Fitting a nanobody to a bacterial nuclease-family protein

How can a binder cover a greasy patch while satisfying the charged and polar groups around it? That is the problem posed by this site on a PD-(D/E)XK nuclease family protein from Methylobacterium oryzae, where helices, strands and loops bring leucine, isoleucine and valine together with arginines and acidic residues. The sequence used may be just one domain of the protein.

Target: MALSGRVRAGGTDRVVQGRVDRLALTVDTVHLADFKTGRPPEPGAPLPEAEAGQIALYARLLAQIYPGRTIRPVLVWTSGPVLRALGPDDVAAALDRIGIEA

Starting nanobody: EVQLQASGGGLVQAGGSLRLSCAASGSINDDYLLAWYRQSPGKERELVAKSLGGDRYYADSVKGRFTISNDAAKNTVDLQMNSLKPEDTAVYYCNALDLEKILKLRPGYDVWGQGTQVTVSS

Co-folded model of the target and the binder:
């Protein structure tokens, strides 16, 4: 699914454009899955930062598109399978790291 | 794709200075978020300084003592560390985030250099 939206980075408004792997909608929730083919993280390990940044940016755009719904991002490594959900604090930290303003 | 190589670490007495340098293999410009991080044994990695365009940020623990700068002629991002304390002992890592790739939701936007050890003796 193609996504488009706006964020602030470096003090300026920027356009974001990209595609998500899997999106499932309910009346109150947007489920977002991003599939990875590489080595999954060990249990209890911190979220891999590059993957977290990417899916957090998707989550920010989806919150703009679907106001009032809860966004539930999940990273999925197909080799396990291994699933790692991001909570709101994970999303906020990942966006801060990649320079996207709150 | 940009590659980063950090250098300039070493052993220094408390109160001394070091300059870390991070050489980039490709052109870096105002669309890169450039950063230095550090990690002590048994602790989480922490942000030390970052730069995007002309804007700079420093962790409270280093503000007034450390300066991040980039040199377009040498294609480096440097960290000048003054008034060093034993608490500054860590492995230091440089990082570059390609904002153009981030905004296009492309992989490969997050590049790390190898760490360089800084040890500050009391």
């Amino acid at each position: 699914m193609a996504l488009s939206g706006r964020v602030r980075a470096g003090g300026t408004d920027r356009v974001v454009q990209g595609r998500v792997d899997r999106l499932a909608l309910t009346v109150d929730t947007v489920h977002l899955a991003d599939f990875k083919t590489g080595r999954p993280p060990e249990p209890g390990a911190p979220l891999p930062e590059a993957e977290a940044g990417q899916i957090a940016l998707y989550a920010r755009l989806l919150a703009q598109i679907y106001p009032g719904r809860t966004i539930r991002p999940v990273l999925v490594w197909t080799s396990g399978p291994v699933l790692r959900a991001l909570g709101p604090d994970d999303v906020a930290a990942a966006l801060d790291r990649i320079g996207i303003e709150a | 794709e940009v590659q980063l190589q950090a250098s300039g670490g070493g052993l220094v007495q408390a109160g001394g200075s070091l300059r870390l340098s991070c050489a980039a293999s490709g052109s870096i410009n105002d669309d890169y978020l450039l950063a230095w991080y550090r990690q002590s044994p048994g602790k989480e990695r922490e942000l030390v300084a970052k730069s995007l365009g002309g804007d700079r940020y420093y962790a409270d623990s280093v503000k007034g003592r450390f300066t991040i700068s980039n040199d377009a002629a040498k294609n480096t991002v440097d960290l000048q560390m003054n008034s060093l304390k034993p608490e500054d002992t860590a492995v230091y890592y440089c990082n570059a985030l390609d904002l153009e790739k981030i905004l296009k939701l492309r992989p490969g936007y997050d590049v790390w250099g190898q760490g360089t050890q800084v040890t500050v003796s009391s």

Residues are numbered sequentially along each chain, without an antibody numbering scheme. All structures and binding effects here are computed, not measured, and may be mistaken.

The starting nanobody engages mainly through its CDR3 loop, while framework Arg45 forms a salt bridge with target Glu49. Each mutant is built on the best design so far and compared with it. Mutations always refer to the binder.

1. What does p.Lys104Tyr do in CDR3? Prediction: a large loss, so the starting design stays. Lys104 only grazes target Gln17 and Gly18, yet with tyrosine there is no reliable model of the complex. Such light contacts do not explain the result, though a rigid ring may suit the loop less well than a flexible, charged chain.

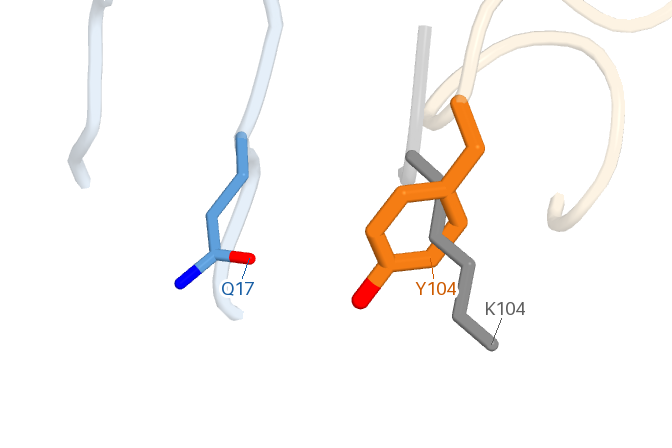
Close-up of p.Lys104Tyr near target Gln17, with the old side chain in gray, the new one in orange and the target in blue. Each close-up shows one of several predicted models, with close polar atoms joined by dashes; some don't hold up in repeat predictions, and the text doesn't count them.

2. What happens when CDR3 swaps isomers in p.Leu97Ile + p.Ile102Leu? Prediction: the modelled interface improves greatly, making this the best design so far. Position 97 keeps its contact with target Ile98 but leaves Arg97. Leu102 reaches target Leu57 as well as Ile98. Elsewhere, binder Leu33 settles against Ile98, while Leu99 draws back from target Ala9. The pair seems to fit the hydrophobic patch better, though neither mutation can be credited alone.

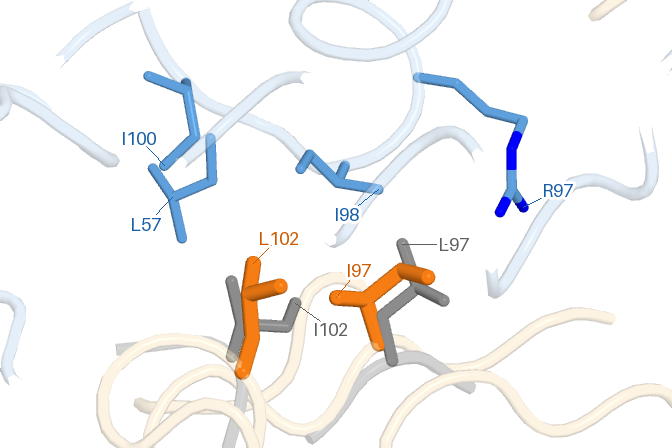
The mutations p.Leu97Ile + p.Ile102Leu with target Leu57, Arg97, Ile98 and Ile100.

3. How does p.Asp31Ser + p.Asp110Thr fare? Prediction: it binds much more weakly and is set aside. Asp31 in CDR1 forms a salt bridge with target Arg14, while Asp110 in CDR3 pairs with Arg97 and rests against Ala50. The mutant has no dependable placement. Neutral hydroxyls cannot balance arginine's charge, a likely cause, but either mutation could be responsible.

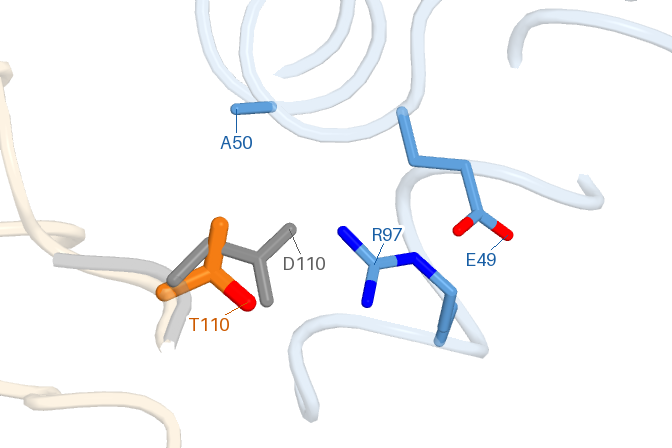
The mutation p.Asp110Thr, overlaid on the earlier pose, with target Glu49, Ala50 and Arg97.

4. What follows from p.Leu105Gly in CDR3? Prediction: a gain, and the glycine is carried forward. Leu105 lies against target Gly18, Leu57 and Tyr58, with a backbone hydrogen bond to Gln54. Gly105 merely brushes Gln17, Gln54 and Tyr58, while a salt bridge appears between binder Lys50 and target Asp96. The local contacts do not account for the gain. Glycine's small size and backbone freedom may let the binder seat itself differently.

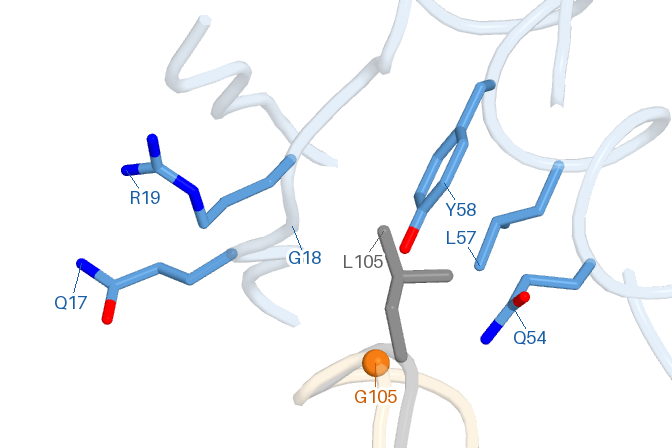
The mutation p.Leu105Gly among target Gln17, Gly18, Gln54, Leu57 and Tyr58.

5. What is the effect of p.Asp30Phe + p.Ile97Val? Prediction: it strongly destabilizes the complex and is dropped. Asp30 in CDR1 has only a glancing contact with target Arg14, and Ile97 sits against target Ile98. No convincing arrangement emerges for the mutant. Valine may be too short, or phenylalanine awkward at the interface's edge.

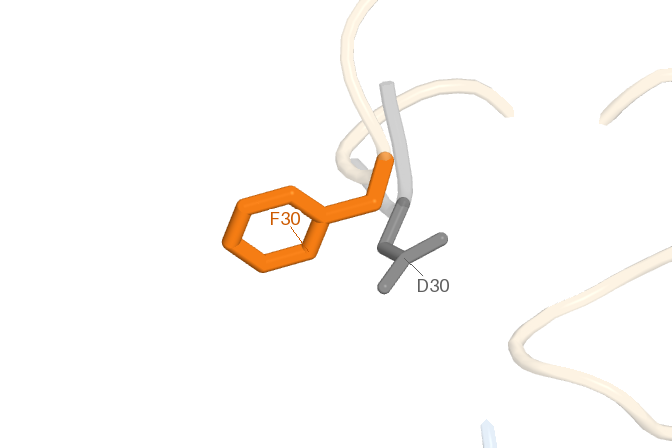
The mutation p.Asp30Phe, overlaid on the earlier pose, with no target residue close enough to draw.

6. How does CDR3 respond to p.Leu99Gly + p.Tyr109Leu? Prediction: the modelled interface deteriorates sharply, and neither mutation is kept. Leu99 skims target Ala9, Arg14 and Ile98. Tyr109 leans on target Ala50 and hydrogen-bonds to its backbone, which leucine's side chain cannot do. That missing bond, or a loop loosened by glycine, could explain why the mutant finds no clear binding position.

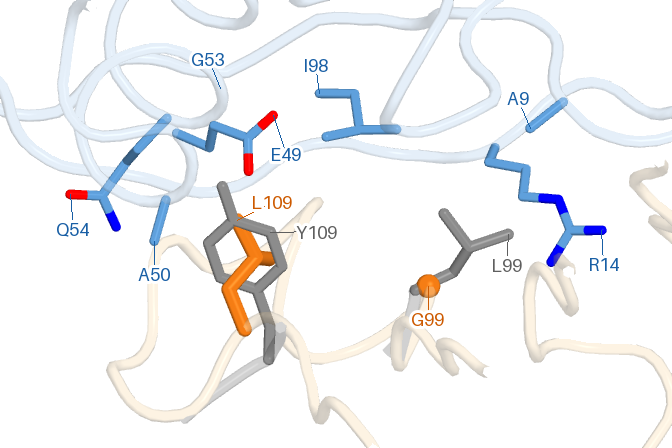
The mutations p.Leu99Gly + p.Tyr109Leu, overlaid on the earlier pose, with target Ala9, Arg14, Ala50 and Ile98.

7. What about p.Ile97Leu + p.Gly105Tyr? Prediction: the pair is expected to reduce affinity greatly and is discarded. Ile97 contacts target Ile98, and Gly105 lies close to Gln17, Gln54 and Tyr58. The mutant cannot be placed with confidence. Leu97 was compatible with the starting complex, so crowding by tyrosine is plausible, although the two effects are not separated.

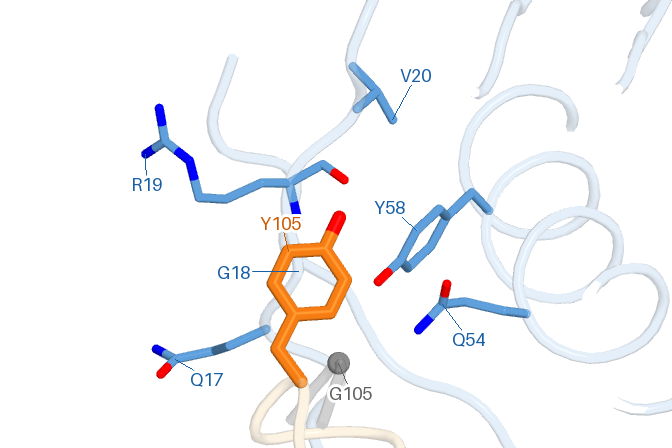
The mutation p.Gly105Tyr, overlaid on the earlier pose, near target Gln17, Gly18, Gln54 and Tyr58.

8. Where does p.Asp30Ser + p.Leu102Ile lead? Prediction: essentially no change, so the best design so far stands. Ser30 gives up the faint contact with target Arg14. Ile102 meets target Leu57 and Ile98 just as leucine does, and binder Tyr109 now touches Ile98 too. Either isomer apparently can serve at 102, which hints that Ile97 mattered in mutant 2.

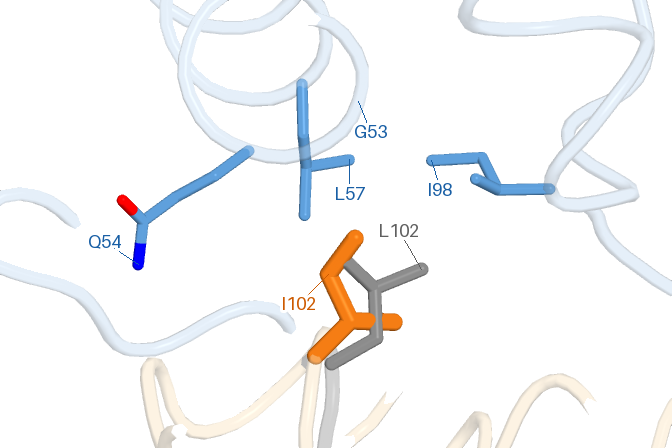
The mutation p.Leu102Ile beside target Gly53, Gln54, Leu57 and Ile98.

9. What does p.Leu102Asp do at the same position? Prediction: a large loss, and leucine stays. The contacts with target Leu57 and Ile98 give way to a complex that cannot be modelled reliably. Aspartate probably pays heavily for shedding water beside hydrocarbon side chains that offer no compensating charge.

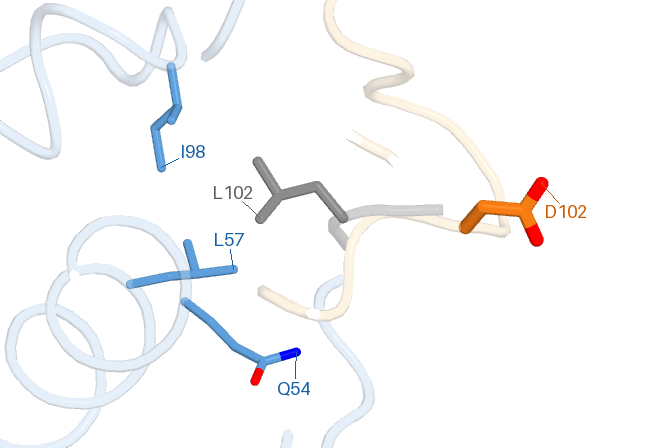
The mutation p.Leu102Asp, overlaid on the earlier pose, with target Gln54, Leu57 and Ile98.

10. How does p.Leu99Ile + p.Leu102Ile compare? Prediction: it binds more weakly and is not adopted. Ile99 presses more firmly on target Arg14, which also gains a salt bridge with binder Glu100. Ile102 keeps target Ile98 but trades Leu57 for Gly53. Since Ile102 retains Leu57 in mutant 8, this combination may shift the loop at the expense of hydrophobic packing.

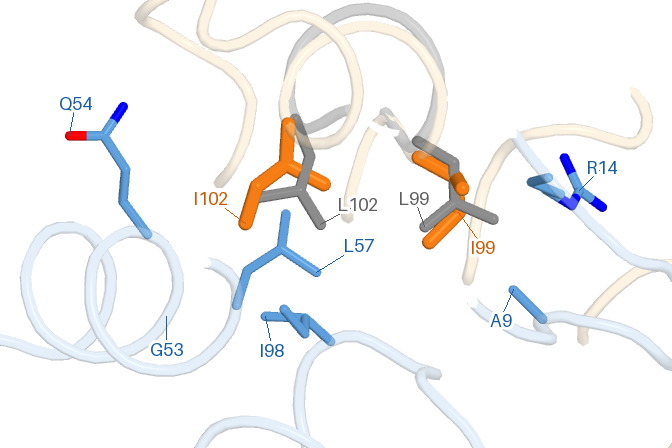
The mutations p.Leu99Ile + p.Leu102Ile with target Ala9, Arg14, Gly53, Leu57 and Ile98.

11. What comes of p.Asp55Lys + p.Leu99Ile? Prediction: affinity is about the same, and the mutations are left behind. In CDR2, Asp55 only grazes target Gly10 and Gly11, whereas Lys55 rests on Gly10. Ile99 again lies against target Arg14. These closer contacts bring no evident benefit, but Ile99 appears tolerable in this company.

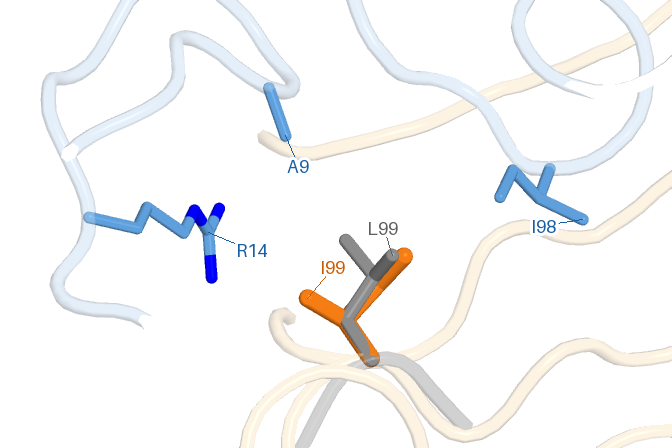
The mutation p.Leu99Ile near target Ala9, Arg14 and Ile98.

12. What does a different aromatic ring do in p.Tyr109Trp? Prediction: the complex is greatly destabilized, so tyrosine is retained. Tyr109 both packs against target Ala50 and bonds to its backbone, while the mutant has no trustworthy binding geometry. Tryptophan is bulkier and carries its hydrogen-bond donor elsewhere. Like leucine in mutant 6, it probably cannot reproduce tyrosine's fit.

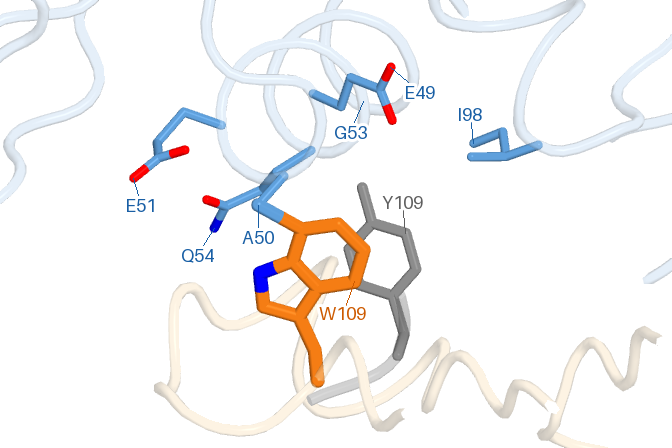
The mutation p.Tyr109Trp with target Glu49, Ala50, Gly53, Gln54 and Ile98.

13. How does p.Leu33Pro + p.Leu103Arg turn out? Prediction: much weaker binding, and the pair is dropped. Leu33 in CDR1 touches target Ile98. Leu103 in CDR3 nestles against target Arg14, Val16 and Leu57, and its backbone hydrogen-bonds to that of Gln17. The mutant's position is unresolved. Arginine would bring positive charge to a greasy spot beside Arg14, and proline could distort the binder's backbone, so either may be at fault.

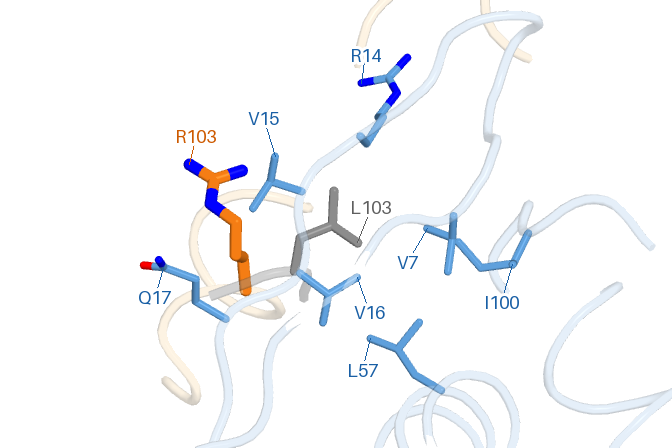
The mutation p.Leu103Arg, overlaid on the earlier pose, with target Arg14, Val16, Gln17 and Leu57.

14. What happens with p.Leu99Asp? Prediction: the modelled interface deteriorates severely, and Leu99 remains. Leucine makes only light contact with target Ala9, Arg14 and Ile98, but aspartate yields no credible complex, despite the nearby arginine. Together with the isoleucine and glycine mutants, this suggests that position 99 needs hydrophobic bulk, perhaps to support the loop.

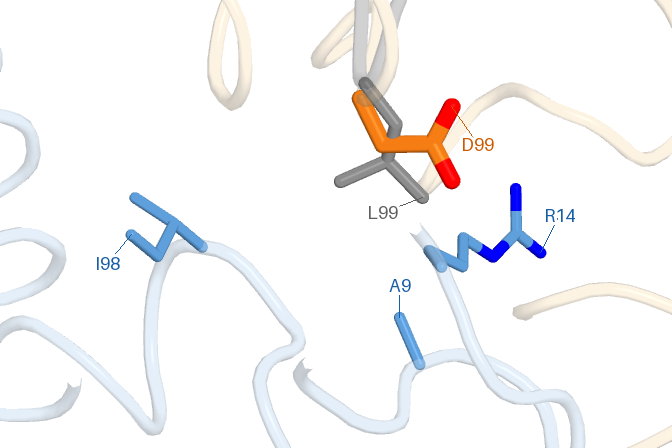
The mutation p.Leu99Asp, overlaid on the earlier pose, near target Ala9, Arg14 and Ile98.

15. What is the result of p.Ile97Met? Prediction: it is expected to reduce affinity sharply, so isoleucine stays. Ile97 fits against target Ile98, whereas the methionine mutant has no well-defined placement. Both are hydrophobic, so shape probably matters: a long, flexible chain may not substitute for a compact, branched one.

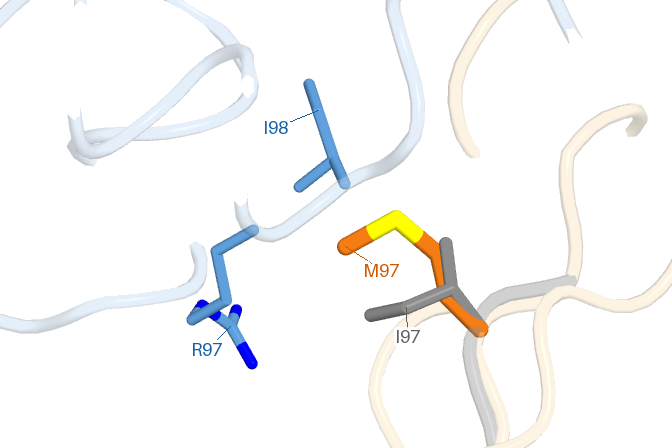
The mutation p.Ile97Met, overlaid on the earlier pose, beside target Arg97 and Ile98.

16. How does CDR1 take p.Leu33Thr? Prediction: little difference, and the best design so far is unchanged. Thr33 preserves leucine's contact with target Ile98 and adds a hydrogen bond to its backbone, while binder Leu52 gains contact with target Gly99. The new bond may simply offset the smaller hydrophobic surface.

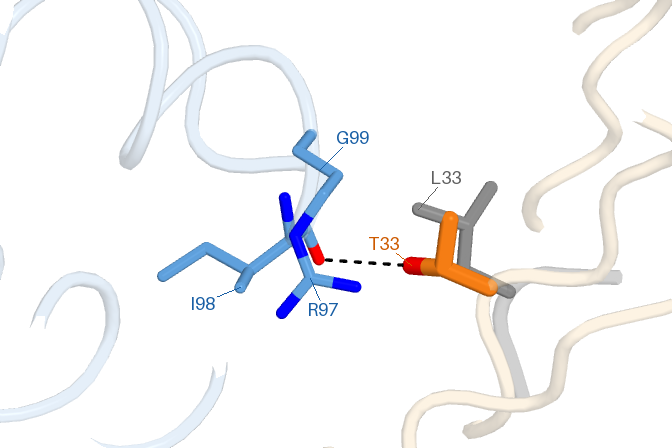
The mutation p.Leu33Thr with target Arg97, Ile98 and Gly99.

The best design overall is mutant 4, carrying p.Leu97Ile + p.Ile102Leu + p.Leu105Gly. Its interface is modelled with confidence, and it is predicted to bind much more tightly than the starting nanobody.

Final nanobody: EVQLQASGGGLVQAGGSLRLSCAASGSINDDYLLAWYRQSPGKERELVAKSLGGDRYYADSVKGRFTISNDAAKNTVDLQMNSLKPEDTAVYYCNAIDLEKLLKGRPGYDVWGQGTQVTVSS

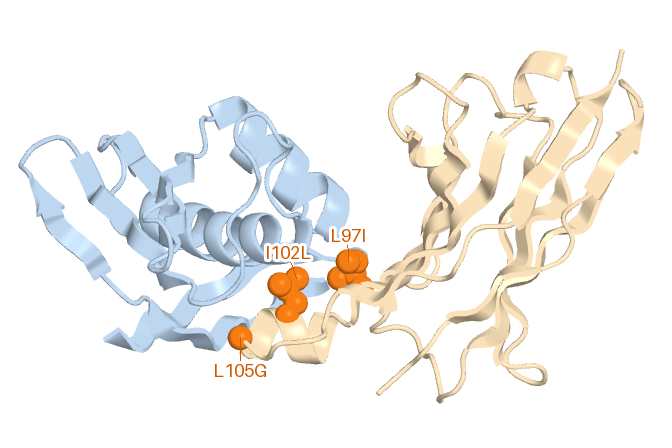
The whole final complex, with the target in pale blue, the binder in pale orange and side chains that differ from the start as orange spheres.

For this target, the predictions favor branched hydrophobic side chains around its Leu57 and Ile98: isoleucine at binder position 97, leucine or, depending on its neighbors, isoleucine at 102, and leucine or threonine at 33. Binder Leu103 extends that patch toward target Val16 and bonds backbone to backbone with Gln17. Position 109 favors tyrosine against target Ala50, position 105 glycine, and position 99 leucine, with isoleucine sometimes tolerated.

Around this core, the model pairs binder Asp31, Arg45, Lys50 and Asp110 with target Arg14, Glu49, Asp96 and Arg97, respectively, although none of these salt bridges is tested alone. The predictions argue against aspartate at binder positions 99 or 102, methionine at 97, tyrosine at 104, tryptophan at 109, and neutralizing Asp31 and Asp110 together.